# Replacements in a minibinder against phosphohistidine phosphatase SixA

Target, SixA from Gammaproteobacteria: MKLYFMRHGMAVNVAGAGADAERPLTEQGRRQVAAVIDRREAVLGDLEMIITSPYLRTRQTAGIVSERLNFQGELLVCDELTPDSNITVLAGLLNKLNPVAALLVTHQPFIGNVLSALVGDSQLRAIEPAWLVALETEAISPGYADLAWLQMPGS

Starting binder: MSSREEEEGVRELKRAFRRKAREFAARGIPPRNLDDFIQALLDDPEFRREMREYFGLEELYDSMMANLKDLQEIYNEFFS

Folding the sequences together gives this model.
Amino acid sequence: MKLYFMRHGMAVNVAGAGADAERPLTEQGRRQVAAVIDRREAVLGDLEMIITSPYLRTRQTAGIVSERLNFQGELLVCDELTPDSNITVLAGLLNKLNPVAALLVTHQPFIGNVLSALVGDSQLRAIEPAWLVALETEAISPGYADLAWLQMPGS
Amino acid sequence: MSSREEEEGVRELKRAFRRKAREFAARGIPPRNLDDFIQALLDDPEFRREMREYFGLEELYDSMMANLKDLQEIYNEFFS
């Protein structure tokens, strides 16, 4: 199984009750996502699913990815990818969907917790906006994944 | 203005760091390092509830990372 994890691009800072889930990407955030995807376009050609959290910034990120790849596969919006999710919830989702290759567009602290647990490497906690991480794994369980590569927007 | 609200939230965040560090120290099982202290805060139901007035969960994470110097200083004060 090939799993790609992406933290959404940079989003606007908006204070206020109920505003967090509706924070959109900045123009810089959109450029970050596009740059990352364009650099990895060739290897992302095997992608069959894009799964995003319901938050505006992750849906916008998934939209940019879909556009840049001319993606023709399945796009899903799943609550299992919200900031407060965990590896057990993710395992349930992926066991149900059983993808060969999927992109998960999500948030901190969830993305850092899952990546560090799956690979067994605490250095993978510090995922910045628009970073794209590629894993290969046979199971959604601590220590079972191998890090294939990491792509940052500025590299 | 959102800048004033951000300043209030950050002040309350820093106060909560110290209060929770004191509580964790009183339990007698200190976090082994700064990363474990950060994770203990994020897993603490009372800390999560109190900070929800000021931050969504990802904003809380980002605000904690923006204040790592304060977190390190408090960690050293209570656990080193």
């Amino acid at each position: 199984m090939k799993l790609y994890f992406m933290r959404h691009g940079m989003a606007v800072n908006v204070a206020g009750a109920g505003a967090d889930a509706e924070r959109p990407l900045t123009e810089q955030g959109r450029r970050q996502v596009a740059a990352v995807i364009d650099r990895r376009e060739a290897v992302l050609g095997d992608l069959e699913m894009i799964i995003t959290s319901p938050y505006l910034r992750t849906r916008q990120t998934a939209g940019i990815v879909s556009e840049r790849l001319n993606f023709q596969g399945e796009l899903l919006v799943c609550d299992e990818l919200t900031p407060d999710s965990n590896i057990t919830v993710l395992a349930g989702l992926l066991n149900k969907l059983n993808p060969v290759a999927a992109l998960l567009v999500t948030h901190q602290p969830f993305i850092g917790n899952v990546l560090s647990a799956l690979v067994g490497d605490s250095q993978l906690r510090a995922i910045e906006p628009a970073w794209l991480v590629a894993l290969e794994t046979e199971a959604i369980s601590p220590g079972y994944a191998d890090l294939a590569w990491l792509q940052m927007p500025g590299s | 203005m959102s800048s004033r609200e951000e300043e209030e939230g950050v002040r309350e965040l820093k106060r909560a760091f110290r209060r929770k560090a004191r509580e964790f120290a009183a339990r007698g099982i200190p976090p082994r390092n700064l990363d474990d202290f950060i994770q203990a805060l994020l897993d603490d139901p009372e800390f999560r509830r109190e900070m929800r007035e000021y931050f969504g969960l990802e904003e809380l994470y980002d605000s904690m990372m923006a204040n790592l110097k304060d977190l390190q200083e408090i960690y050293n004060e209570f656990f080193s």

All structures and outcomes here are predictions from models, and none has been checked by experiment.

1. Is it true that the S3E mutant binds more poorly than the incumbent, the best design so far and here the starting binder? Yes, it is predicted to. Neither Ser3 nor Glu3, in the binder's first helix, keeps steady contact with the target. Binder Glu58 stops resting against target Pro83, but the contacts do not show how a change at position 3 would cause that. Ser3 stays.

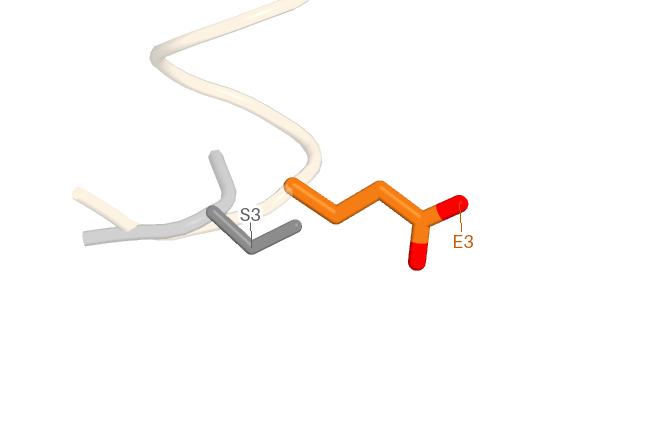
Close-up of S3E, with the old side chain gray and the new one orange; target residues, otherwise blue, are too distant to be drawn. Dashes in these pictures mark polar contacts in a single prediction; the discussion ignores those that don't recur across predictions.

2. In deciding what to keep, should we expect S2N to bind worse than the incumbent? No, predicted binding is about the same. Ser2, in the binder's opening loop, only grazes target Ala15, and Asn2 has no lasting contact, so that touch seems to matter little. The incumbent stands.

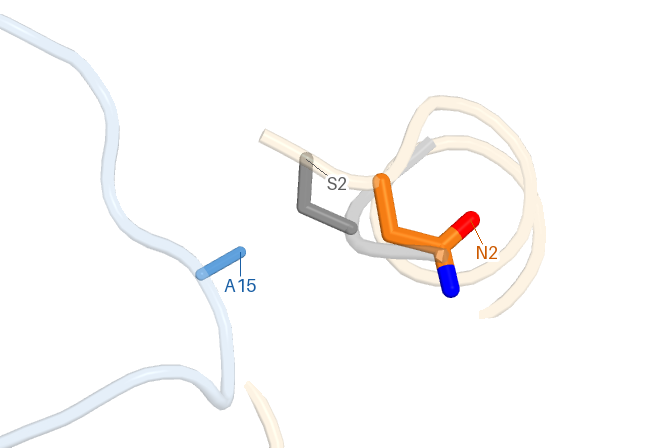
Close-up of S2N with target Ala15.

3. How does F55Y compare with the incumbent? It is predicted to outperform it. The replacement adds a hydroxyl to a ring in the loop between binder helices 3 and 4. Neither Phe55 nor Tyr55 touches the target consistently, so the contacts leave the gain unexplained. F55Y is carried forward.

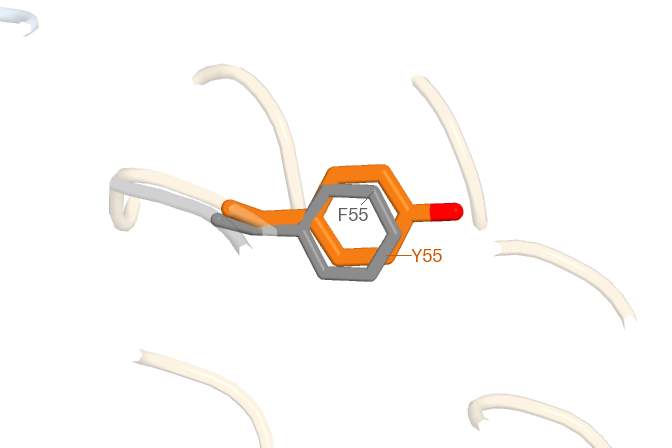
Close-up of F55Y, with no target residue near enough to be drawn.

4. Relative to the incumbent, would R48Y be expected to raise or lower binding? Lower it, most likely. Arg48, in binder helix 3, brushes target Asp84, whereas Tyr48 brushes target Ala17. Removing a positive charge near the aspartate may cost some attraction, though such faint contacts are thin evidence. Arg48 stays.

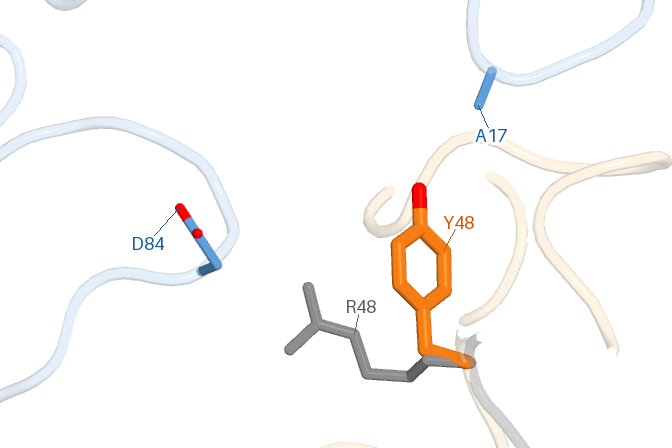
Close-up of R48Y with target Ala17 and Asp84.

5. So if I introduce Y61F, does binding go down? Yes, predicted binding drops. In binder helix 4, Phe61 lies against target Gln108 and Pro109 as Tyr61 does, and binder Glu59 even gains a hydrogen bond to the backbone of target Val14. Since the ring keeps its partners, the loss may come from setting a wholly nonpolar side chain beside the polar glutamine. Tyr61 is retained.

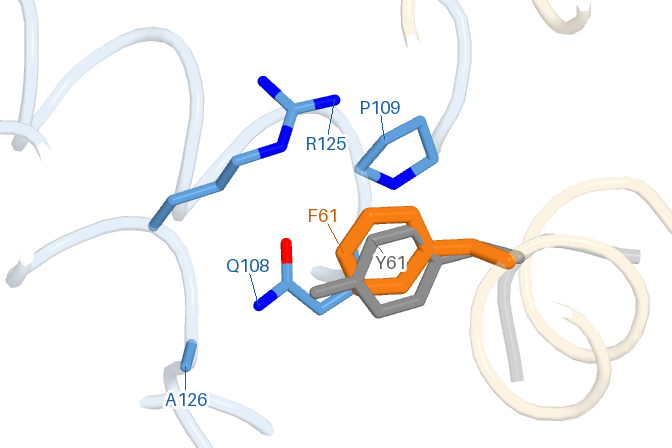
Close-up of Y61F with target Gln108, Pro109, Arg125 and Ala126.

6. Could you tell me whether the G56A mutant binds more tightly or more loosely than the incumbent? More tightly, by prediction. Gly56, in the loop before binder helix 4, scarcely reaches target Asp20, while Ala56 nestles against target Ala17 and Asp20. Binder Glu53 gains a backbone-to-backbone hydrogen bond with target Gly16, and binder Glu59 bonds to the backbone of target Val14. The added methyl plausibly fills a small space and steadies a flexible loop. G56A joins F55Y.

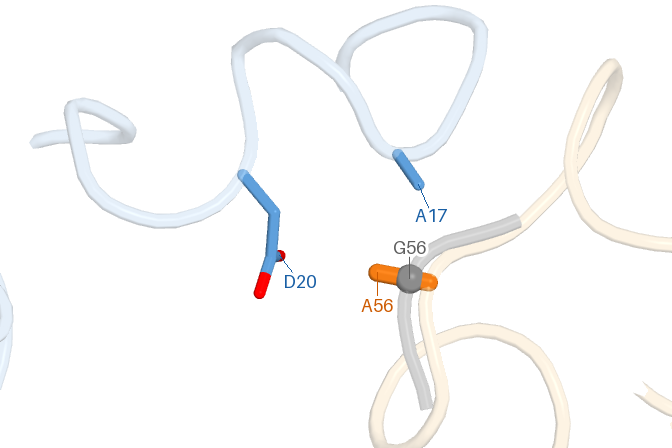
Close-up of G56A with target Ala17 and Asp20.

7. Is it true, as a colleague thinks, that A56P binds more poorly than the incumbent? No, modelled binding is comparable. In the binder loop, Pro56 keeps alanine's contact with target Asp20 and trades target Ala17 for Val14. Binder Glu58 and Tyr61 gain packing against target Pro83 and Pro109, respectively. However, binder Arg52 and Glu53 lose their backbone hydrogen bonds with target Ala17 and Gly16, and binder Met1 leaves target Val14. These changes may cancel out, and Ala56 stays.

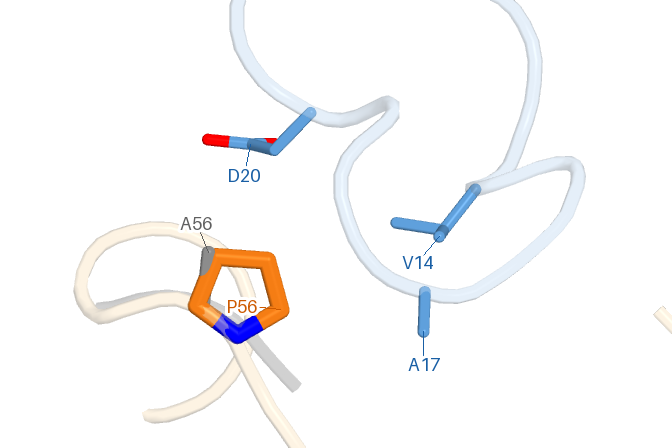
Close-up of A56P with target Val14, Ala17 and Asp20.

8. May I ask whether D62M should bind worse than the incumbent? Yes, it is predicted to bind far worse. Asp62, in binder helix 4, forms a salt bridge with target Arg7. The mutant cannot be placed reliably on the target, so its contacts are unknown. A long, neutral methionine presumably cannot stand in for a short acid well positioned against the arginine. Asp62 remains.

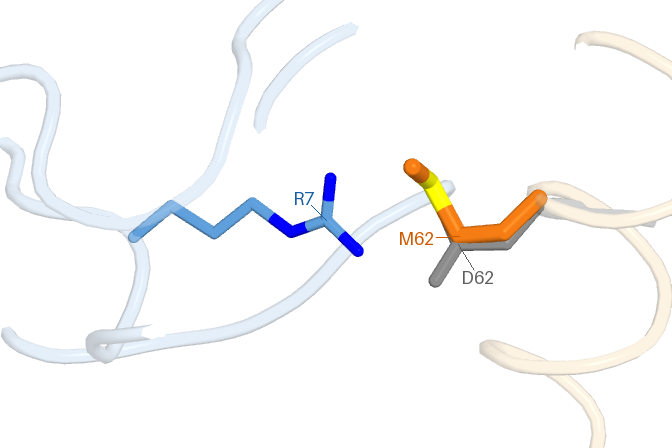
Close-up of D62M, laid onto the earlier design's pose, with target Arg7.

9. How does Y61H fare against the incumbent? It is predicted to match it. Binder Tyr61, in helix 4, now both touches and hydrogen-bonds to target Gln108; His61 sits against target Gln108 and Pro109 without that bond. Binder Gln39 loses its hydrogen bond to target Arg125, and binder Met1 and Glu59 lose their contacts with target Val14. Considered alongside Y61F, this suggests that a ring with a polar group matters more than one particular hydrogen bond. Tyr61 stays.

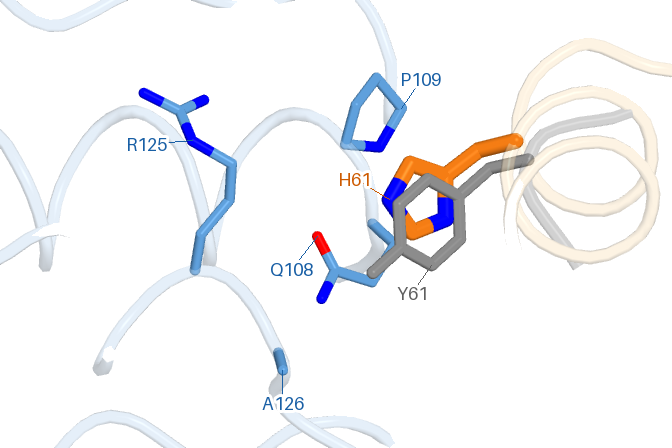
Close-up of Y61H with target Gln108, Pro109, Arg125 and Ala126.

10. Would E58Y be expected to raise or lower binding relative to the incumbent? Lower it, by a large predicted margin. Glu58, in binder helix 4, makes salt bridges with target Arg7 and Arg57. It also hydrogen-bonds to target His8, His107 and the Gln108 backbone while fitting against those residues. The mutant has no dependable modelled position, probably because tyrosine cannot supply the negative charge that suits this basic pocket. Glu58 is kept.

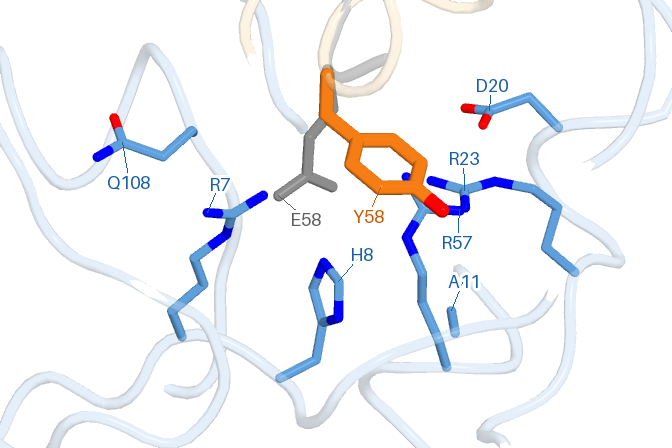
Close-up of E58Y, laid onto the earlier design's pose, with target residues including Arg7, His8, Arg57 and Gln108.

11. If I introduce E58W, does binding go down? Yes, predicted binding falls steeply, and no trustworthy bound arrangement emerges. Tryptophan is bulky and uncharged, so it seems unable to replace binder Glu58's salt bridges to target Arg7 and Arg57 or its surrounding hydrogen bonds. The incumbent stands.

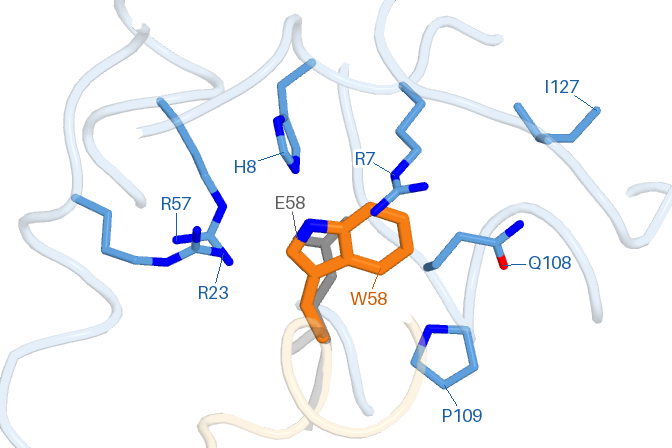
Close-up of E58W, laid onto the earlier design's pose, with target residues including Arg7, His8, Arg57 and Gln108.

12. Would you say the M1L mutant binds more tightly or more loosely than the incumbent? Neither; it is predicted to bind about as well. At the tip of the binder's opening loop, Leu1 covers target Asn13, Val14 and Ala15 as Met1 does, but lacks its backbone hydrogen bond with Asn13. Binder Glu59 loses its bond to target Val14, while binder Tyr61 gains contact with target Pro109. Either hydrophobic side chain appears to serve, and Met1 stays.

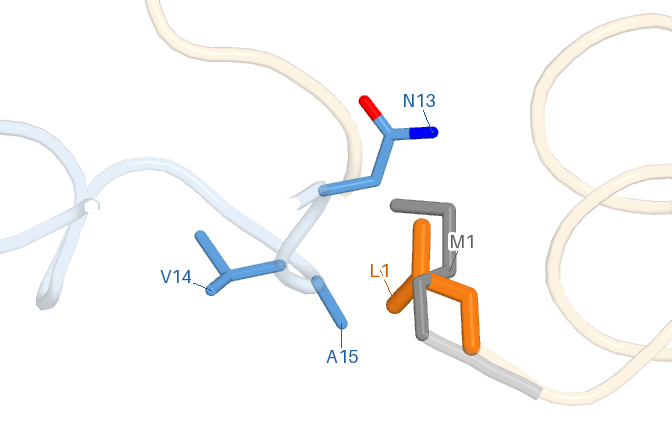
Close-up of M1L with target Asn13, Val14 and Ala15.

13. Is it true that D62E binds more poorly than the incumbent? Yes, computed binding is far poorer. Glu62 preserves the salt bridge from binder helix 4 to target Arg7, and binder Glu58 gains contact with target Pro83. Yet binder Met1 comes away from target Val14 and Ala15, and binder Arg52 loses its backbone hydrogen bond with target Ala17. The extra methylene may shift how the binder sits, which would make reach important as well as charge. Asp62 is retained.

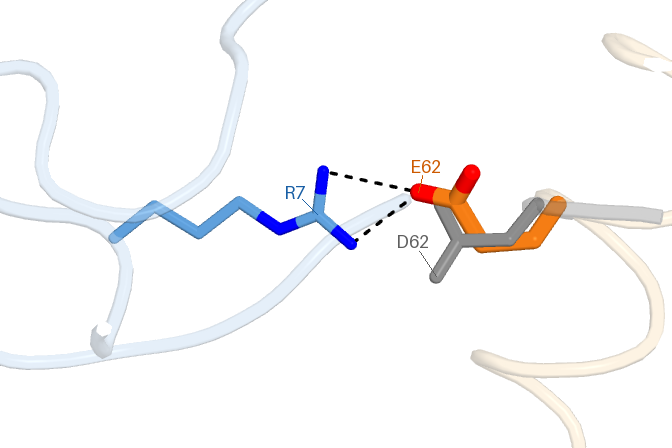
Close-up of D62E with target Arg7.

14. As we choose among designs, should E58S bind worse than the incumbent? Yes, far worse in the prediction, with no reliable placement on the target. Serine is small and polar, so crowding alone is unlikely to explain the losses at binder position 58. It probably lacks the charge and length with which glutamate engages the target's arginines and histidines. Glu58 stays.

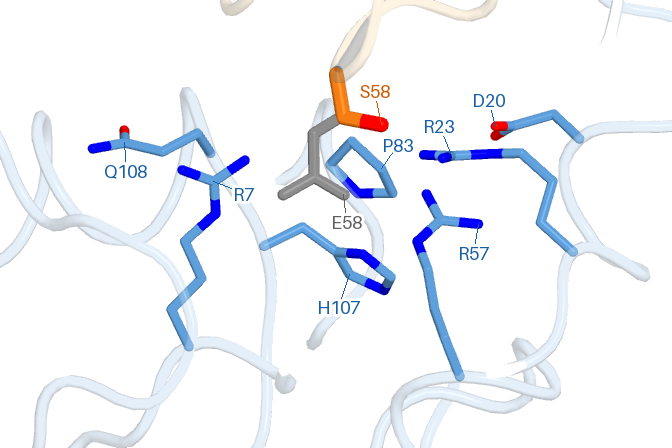
Close-up of E58S, laid onto the earlier design's pose, with target residues including Arg7, Arg57, His107 and Gln108.

15. How does E59M measure up to the incumbent? It is predicted to outperform it. Glu59, in binder helix 4, has a salt bridge with target Arg23 and a hydrogen bond to the backbone of target Val14, but lies near the like charge of target Asp20. Met59 gives up those bonds and settles against target Asn13, Val14 and Arg23, while binder Glu58 gains contact with target Pro83. Relief of repulsion and broader packing plausibly outweigh the lost bonds. E59M is carried forward.

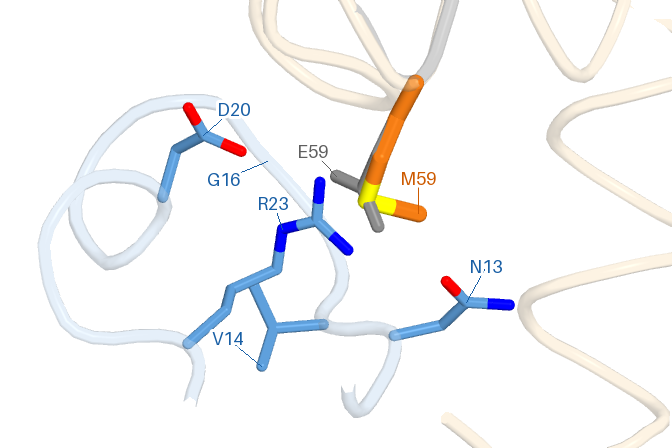
Close-up of E59M with target Asn13, Val14, Gly16, Asp20 and Arg23.

16. Against the incumbent, would E58K be expected to raise or lower binding? Lower it sharply, the prediction says, and no credible bound position is found. Lysine reverses the charge of binder Glu58, likely turning attraction to target Arg7 and Arg57 into repulsion. Glu58 remains.

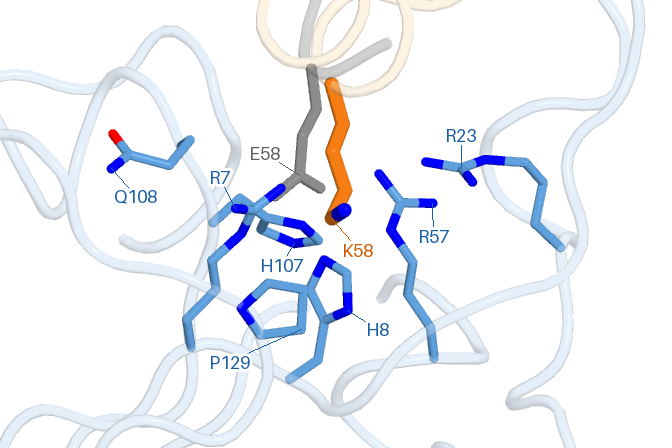
Close-up of E58K, laid onto the earlier design's pose, with target residues including Arg7, His8, Arg57 and His107.

The best design overall carries F55Y, G56A and E59M, and is predicted to bind far better than the starting binder, with a confidently modelled interface.

Its sequence: MSSREEEEGVRELKRAFRRKAREFAARGIPPRNLDDFIQALLDDPEFRREMREYYALEMLYDSMMANLKDLQEIYNEFFS

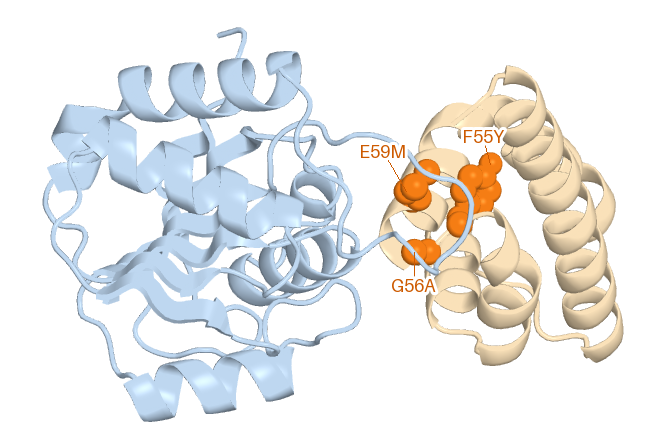
The whole final complex, with the target pale blue, the binder pale orange and the side chains changed by F55Y, G56A and E59M as orange spheres.

What does SixA want from a binder? The predictions favor an interface centered on binder helix 4, with Glu58 reaching target Arg7, Arg57, His8 and His107, and binder Asp62 also pairing with target Arg7. Acid is not favored everywhere: at binder position 59, near target Asp20, neutral methionine does better. The predictions also prefer tyrosine or histidine at binder position 61, alanine or proline over glycine at 56 and, for unclear reasons, tyrosine at 55. Binder Leu57 rests against target Pro83, Asp84 and Pro109, and the backbone of binder residues 52 to 54 bonds to target Gly16 and Ala17, though no mutant tests those positions. Above all, the predictions argue against aromatic, small or positive replacements for binder Glu58, and against longer side chains in place of binder Asp62, even one of the same charge.